Side-chain swaps in a minibinder against the Mucin-12 SEA domain

The target is the SEA domain of human Mucin-12.

Target sequence: LNATLGMTVKVTYRNFTEKMNDASSQEYQNFSTLFKNRMDVVLKGDNLPQYRGVNIRRLLNGSIVVKNDVILEADYTLEYEELFENLAEIVKAKIMNETRTTLLDPDS

Starting binder sequence: MSNLSKLVELAIRIADDPKSIHIFIEEDEEGNRTFLITFTLAGKNYAVLFDAKEQTVYYSNEDGDLQKAPAKDFVKGVSKLADKGKDKAKDYFQ

The two are predicted to dock like this:
């Protein structure tokens, strides 16, 4: 079962540039690759086997504010409300715990 | 079984292919969640928005007009049509 969780992540170690409004620009594409790679590091793990990747919806000014979609594949169940609530909270916790450390890491 | 679970199970039942089912989860500033369930049925794309706080389903009819119904009534109505053949569930959206 395919699901997408809409998220907002603030990346504080980089400044927004005007070229980041243009999804075809090299600055946007370079950032997108770095963000996806870091999100993979943050979200992959034994407690989130449903994780499949992340896509950027848009970038906004304010440091860099990333509107993004976390891609999940879940098993079929009779308890979807509990499942999706738990998955959303796991994703939020992983981002909160790791964002300051990994996204502040200059290693790209 | 929650109304979200009933809606997902209904989509699995009526969709042309379970792989066409996508669930988009959004959260507003107050923490209220909405679930947009998209699928293909009889070769057409459908979207049903479930508001978890209201327990209400929103959808567009064939004229593009926004419709709403309590989630329980939506599930019951679509299920009744699907009992006659899963492609007949599309008649609920007309």
């Amino acid at each position: 079962l395919n699901a997408t969780l809409g998220m907002t992540v603030k990346v504080t170690y980089r400044n927004f540039t005007e070229k980041m409004n243009d999804a075809s620009s090299q600055e946007y594409q370079n950032f997108s690759t770095l963000f996806k790679n870091r999100m993979d590091v943050v979200l992959k793990g034994d407690n989130l086997p449903q994780y499949r990747g992340v896509n950027i919806r848009r970038l906004l000014n304010g440091s860099i504010v990333v509107k993004n979609d976390v891609i999940l594949e879940a098993d079929y169940t009779l308890e979807y409300e509990e499942l999706f609530e738990n998955l959303a909270e796991i994703v939020k916790a992983k981002i909160m715990n790791e964002t300051r450390t990994t996204l502040l890491d200059p290693d790209s | 079984m929650s109304n979200l679970s009933k809606l997902v199970e209904l989509a699995i039942r009526i969709a042309d292919d379970p792989k066409s089912i996508h669930i988009f989860i959004e959260e507003d500033e107050e923490g209220n969640r909405t679930f947009l369930i998209t699928f293909t049925l009889a070769g057409k794309n459908y979207a049903v928005l479930f508001d978890a706080k209201e327990q209400t389903v929103y959808y567009s009819n064939e004229d593009g007009d926004l419709q709403k119904a309590p989630a329980k009534d939506f599930v019951k109505g679509v299920s009744k049509l699907a009992d006659k053949g899963k492609d007949k569930a599309k008649d609920y959206f007309q």

All structures and binding effects described here are computed predictions, not laboratory measurements.

Round 1 applies R33F/A52K to the starting binder. R33, on the second strand, forms salt bridges with target E85 and E89 but lies near the like-charged K92, while the binder's loop residue A52 has no stable contact. The pair is predicted to boost binding and becomes the baseline, the best design so far. F33 rests against target E85 and A88, and K52 forms salt bridges with target E81 and E85. Both relief of repulsion and the new charge pairing may help.

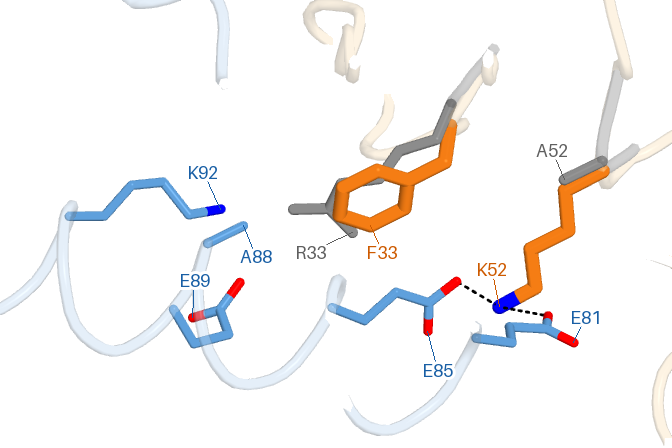
R33F/A52K, with old side chains in gray, new ones in orange, and target E81, E85, A88, E89 and K92 in blue. In every panel, a dashed line is a polar contact in that particular model; some don't hold up in repeat predictions, and the text doesn't count them.

Round 2 tries I23V on the first strand, where isoleucine touches target L1, A3 and F84 and shares backbone hydrogen bonds with N2 and T4. Predicted binding is essentially unchanged, so the baseline stays. Valine gives up target L1 and A3 but keeps F84 and the backbone pairing, which seem to matter more.

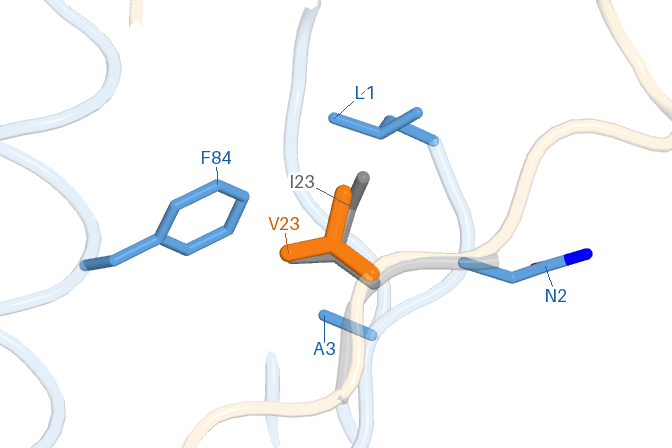
I23V beside target L1, N2, A3 and F84.

In round 3, F33K replaces the ring lying against target E85 and A88. This swap is predicted to diminish binding and is dropped. Lysine forms a salt bridge with target E85, but loses A88 and brings positive charge back toward K92. Despite the nearby glutamates, this patch of helix appears to prefer a nonpolar partner.

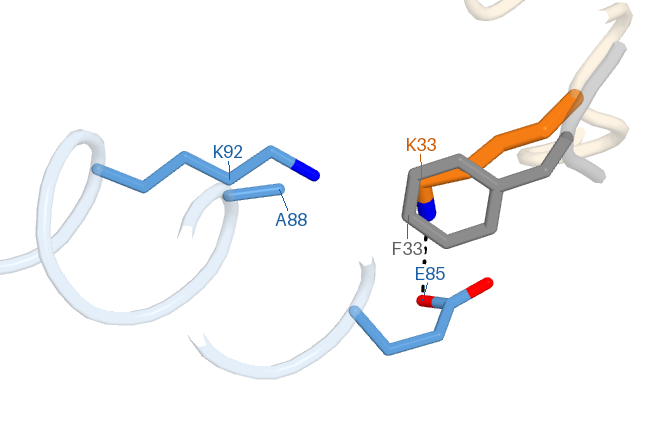
F33K with target E85, A88 and K92.

Round 4 tests S5D/K52A. S5, in the first helix, hydrogen bonds to target E79 and the backbone of Y80, and K52 pairs with target E81 and E85. Modelled binding holds about level, and the baseline stands. A52 only grazes target E81, while D5 lies against target E79 and bonds to the backbone of Y80 and E81. Aspartate often suits the start of a helix, so it may offset the lost salt bridges, though the effects are not separated.

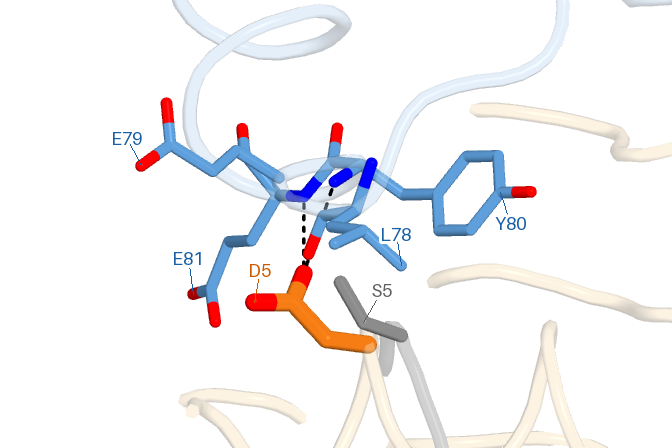
S5D among target L78, E79, Y80 and E81.

Round 5 makes the swap E9N in the first helix, where glutamate only brushes target T77 and Y80. It is predicted to boost binding and joins the baseline. Asparagine touches target T77, L78 and Y80 just as lightly, so its own contacts do not explain the gain. Binder S5 adds a bond to the backbone of target E81, and removing negative charge near this acidic stretch may help the helix settle.

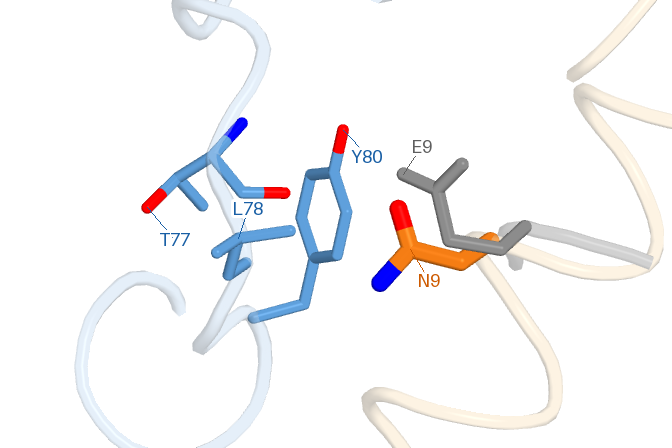
E9N near target T77, L78 and Y80.

Round 6 changes neighbors in the first helix with L4H/S5N. L4 leans on target E81, while S5 bonds to target E79 and the backbone of L78, Y80 and E81. The pair is predicted to diminish binding sharply and is rejected. The binder can no longer be placed reliably on the target. Disruption of the serine's hydrogen bonds is plausible, but either swap could be responsible.

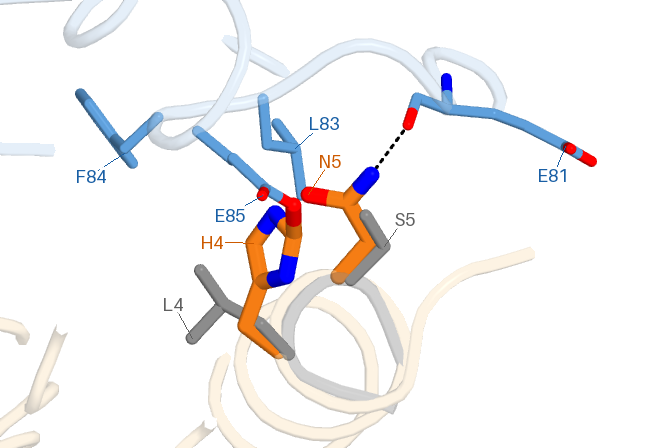
L4H/S5N with target E81, L83, F84 and E85, the old binder superimposed on the new pose.

Round 7 examines F24Y on the first strand, where phenylalanine contacts target T4. The prediction shows no appreciable change in binding, and F24 stays. Tyrosine meets the same threonine, suggesting that the ring supplies the contact and the hydroxyl adds little.

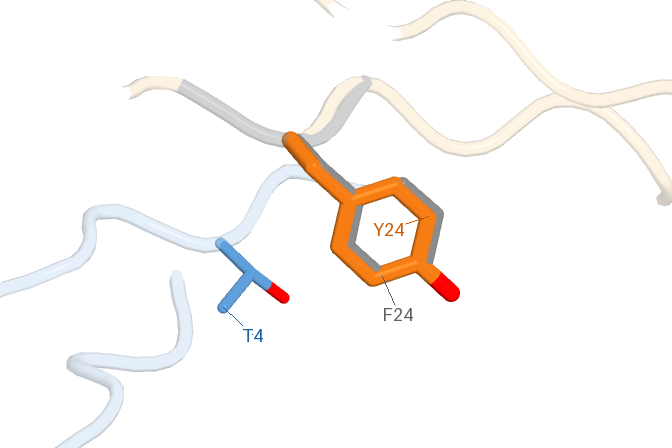
F24Y next to target T4.

In round 8, K52Y replaces the loop lysine that bridges target E81 and E85. Tyrosine is predicted to diminish binding, so lysine is retained. The new side chain still hydrogen bonds to both glutamates, but a neutral hydroxyl probably complements their negative charges less well than a positive group does.

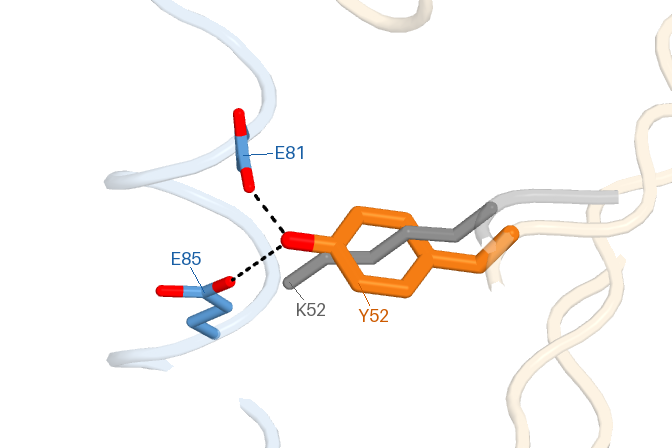
K52Y with target E81 and E85.

Round 9 introduces F35Y on the second strand, where the ring sits against target F84. The swap is predicted to boost binding slightly and is carried forward with R33F, A52K and E9N. Y35 keeps the aromatic contact and adds a hydrogen bond to target E85. The chemical change is the same as at binder position 24, but here the hydroxyl finds a partner, which likely accounts for the small gain.

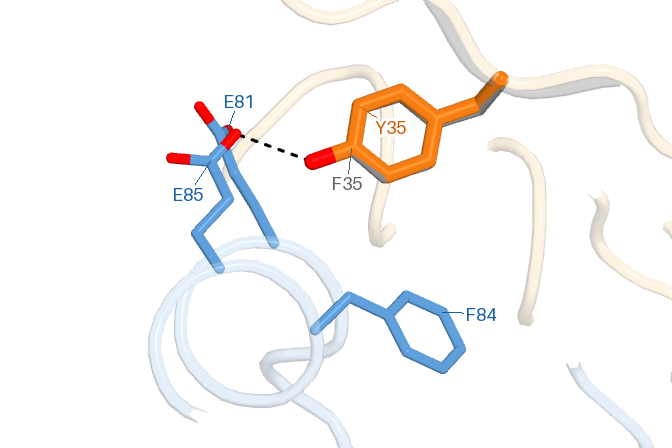
F35Y alongside target E81, F84 and E85.

Round 10 applies L4E/S5W. L4 contacts target E81, and S5 sits against target E79 while bonding to the backbone around it. Together the swaps are predicted to diminish binding severely, and neither is kept. No dependable binding arrangement emerges. Glutamate may be repelled by the acidic surface, and tryptophan may be unable to fit where serine did, but their shares are unknown.

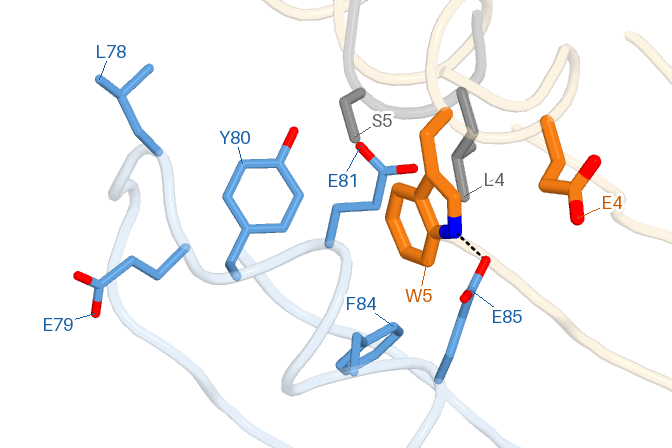
L4E/S5W with target L78, E79, Y80, E81, F84 and E85.

Round 11 tests E26Y/E29Y. On the first strand, E26 forms a salt bridge with target R57 while lying near the like-charged D69. Binder E29, in the following loop, has no regular partner. Computed binding remains much the same, as does the baseline. Y26 now touches target G6 and D107, and Y29 reaches target D105. These contacts and the reduced repulsion may roughly repay the lost salt bridge.

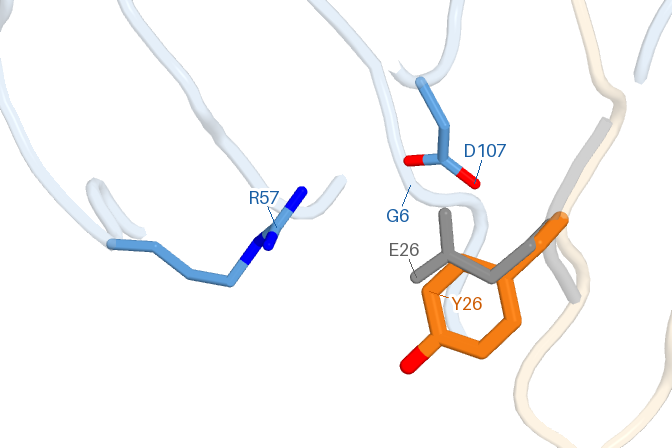
E26Y near target G6, R57 and D107.

Round 12 reverses a charge with E29R, at the loop position that lacks a lasting target contact. The predicted effect on binding is negligible, and the swap is not adopted. Arginine finds no stable partner either, so the charge here seems to matter little.

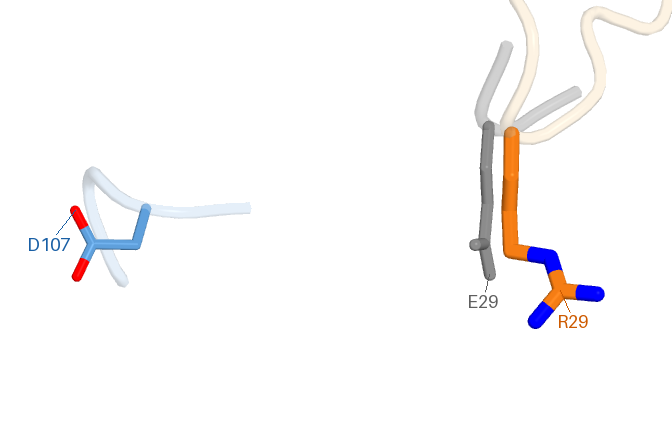
E29R shown with target D107.

Round 13 combines S5W/I21Q. S5 bonds to the backbone of target L78, Y80 and E81, and I21, in the loop before the first strand, touches target L1. This variant is predicted to diminish binding greatly and is discarded. The binder docks differently, with Q21 against target Y13 and L104, hydrogen bonding to the former, and W5 making no persistent contact. Losing the serine's bonds, the isoleucine's nonpolar contact or both probably undermines the original arrangement.

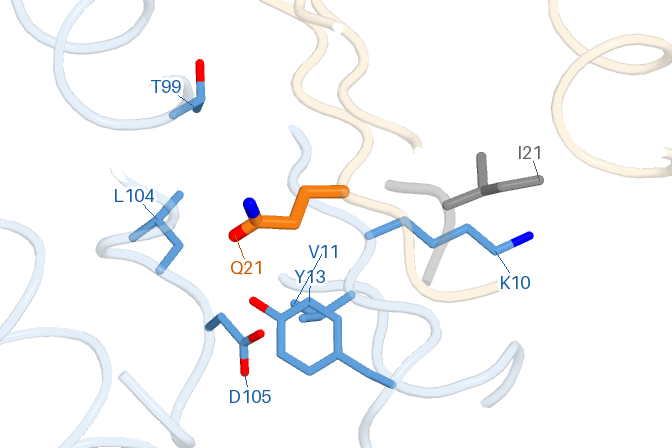
I21Q with target K10, V11, Y13, T99, L104 and D105, the old binder superimposed on the new pose.

In round 14, S5F/F33R replaces the same backbone-bonding serine and the ring that covers target E85 and A88. The combination is predicted to diminish binding by a wide margin, leaving the baseline in place. F5 touches target L78 and E81 but has no hydroxyl for hydrogen bonding. R33 contacts target A88 and pairs with E89, at the price of approaching K92. Both swaps plausibly contribute, the second echoing the lysine of round 3.

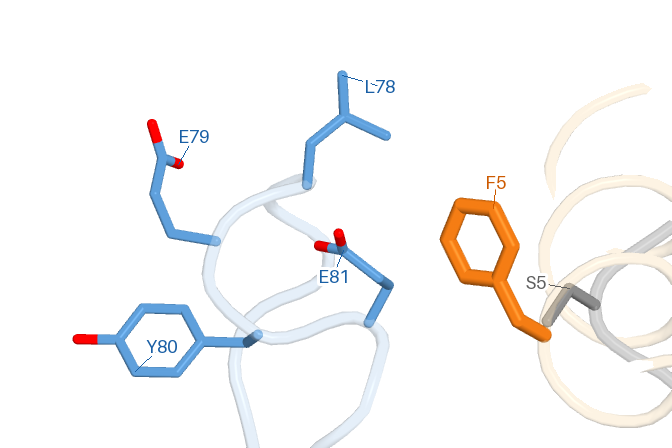
S5F among target L78, E79, Y80 and E81.

Round 15 tries V8I/K52A. V8, in the first helix, rests on target Y80, while K52 holds its salt bridges to target E81 and E85. These swaps are predicted to diminish binding steeply and are set aside. I8 contacts target F84 instead, and A52 has no consistent partner. Binder S2 and L4 also gain contacts farther along the target helix, suggesting that the binder's helix slips. K52A was tolerated beside S5D in an earlier baseline, so its cost may depend on context, or V8I may add a penalty.

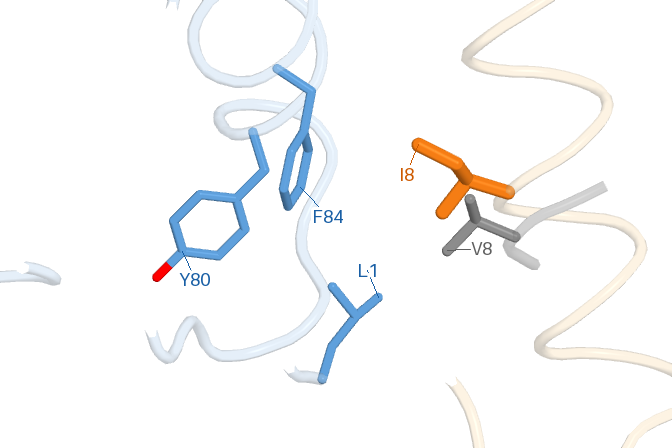
V8I with target L1, Y80 and F84.

Round 16 makes the swaps N9E/H22F. In the current baseline N9 touches target Y80, and H22, on the first strand, contacts target N2 and A3 and hydrogen bonds to T4. The pair is predicted to diminish binding and is not retained. E9 only skims target T77 and Y80, and F22 keeps just target N2. Undoing round 5 probably costs something, and the missing histidine bond may as well.

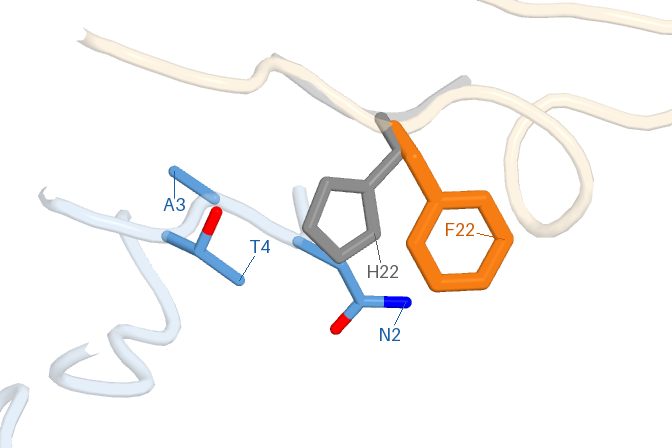
H22F beside target N2, A3 and T4.

Round 17 applies V8M/N9S to adjacent helix residues that both contact target Y80. The change is predicted to diminish binding, so V8 and N9 remain. M8 keeps target Y80 and extends to L1, whereas S9 makes no sustained contact. Methionine may be too long for its site, or serine too short, and this round cannot tell which.

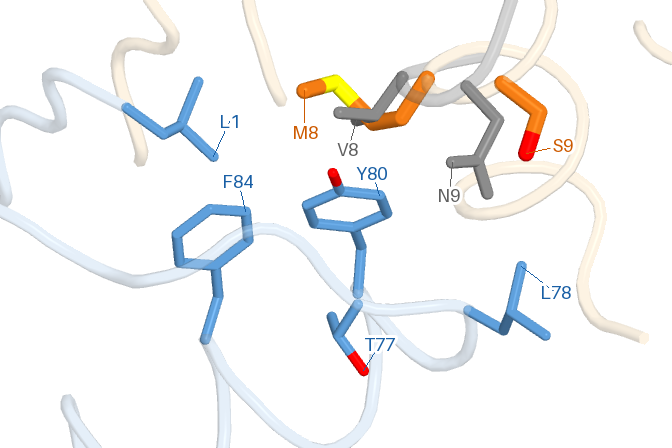
V8M/N9S with target L1, T77, L78, Y80 and F84.

Round 18 tests K52S alone, replacing the partner of target E81 and E85. Serine is predicted to diminish binding heavily and is rejected. It has no stable target contact, and binder S2 and L4 shift toward target E85, much as in round 15. Among the single swaps, lysine leads, tyrosine follows and serine trails, which suggests that both reach and positive charge count. The tolerance of alanine in round 4 may therefore reflect compensation by D5.

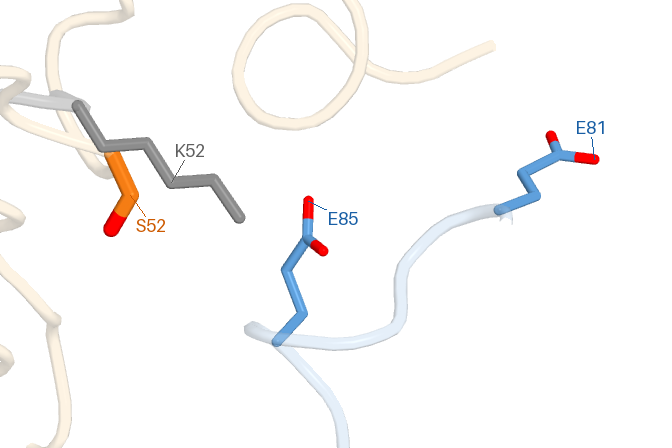
K52S with target E81 and E85.

Round 19 introduces I23D/E29K. I23 pairs its backbone with target N2 and T4 and sets its side chain against A3 and F84, while binder E29 has no fixed partner. The swaps are predicted to diminish binding drastically, and the baseline is kept. The binder's position on the target becomes uncertain. Since position 29 accepted arginine, the likelier cause is a charged aspartate at a nonpolar site, although I23D is not tested alone.

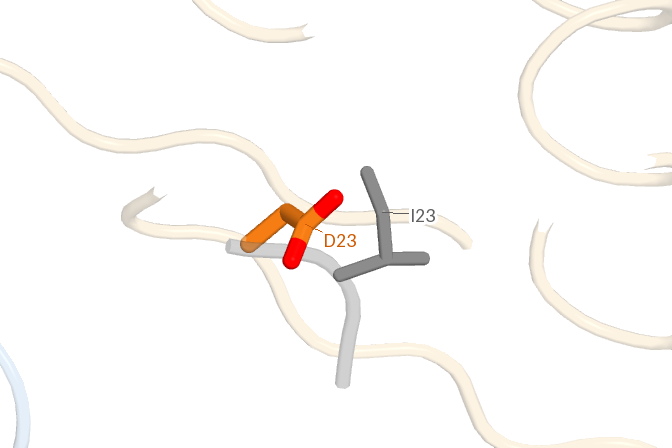
I23D, with the old binder superimposed on the new pose and no target residue near enough to draw.

The best design overall is the baseline from round 9, carrying E9N/R33F/F35Y/A52K. Together these swaps are predicted to boost binding greatly over the start, and the interface is modelled with confidence.

Final binder sequence: MSNLSKLVNLAIRIADDPKSIHIFIEEDEEGNFTYLITFTLAGKNYAVLFDKKEQTVYYSNEDGDLQKAPAKDFVKGVSKLADKGKDKAKDYFQ

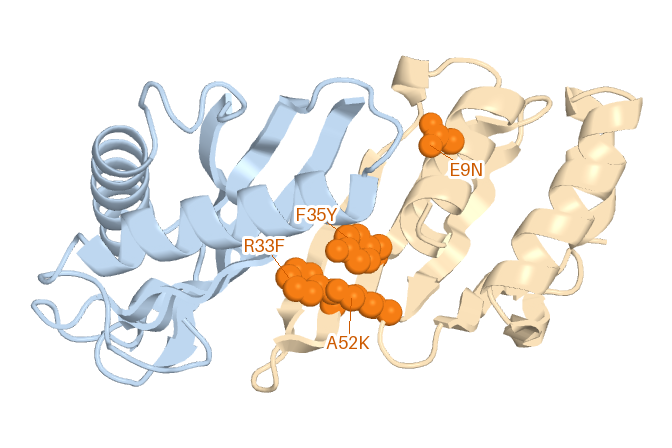
The whole final complex, with the target in pale blue, the binder in pale orange and side chains that differ from the start as orange spheres.

Against this target, the predictions favor a binder whose first strand pairs with the target's edge, through backbone bonds from I23 and I25 to target N2, T4 and G6. Nonpolar side chains at those binder positions cover target F84, with valine also acceptable at 23. Facing the target helix, the preferred residues are a nonpolar ring at 33 beside target A88, a tyrosine at 35 for a slight extra benefit from target E85, and a long, positive side chain at 52 between target E81 and E85.

In the binder's first helix, the predictions favor a small hydrogen-bonding residue at 5 against the target backbone from L78 to E81, along with neutral asparagine over glutamate at 9. Binder L4, V8, I21 and H22 are reasonable to keep, though the evidence comes only from paired swaps, while positions 24, 26 and 29 allow some variation. The computed results argue against positive charge at 33 and serine or tyrosine at 52, and, less directly, against bulky rings at 5 and negative charge at 23.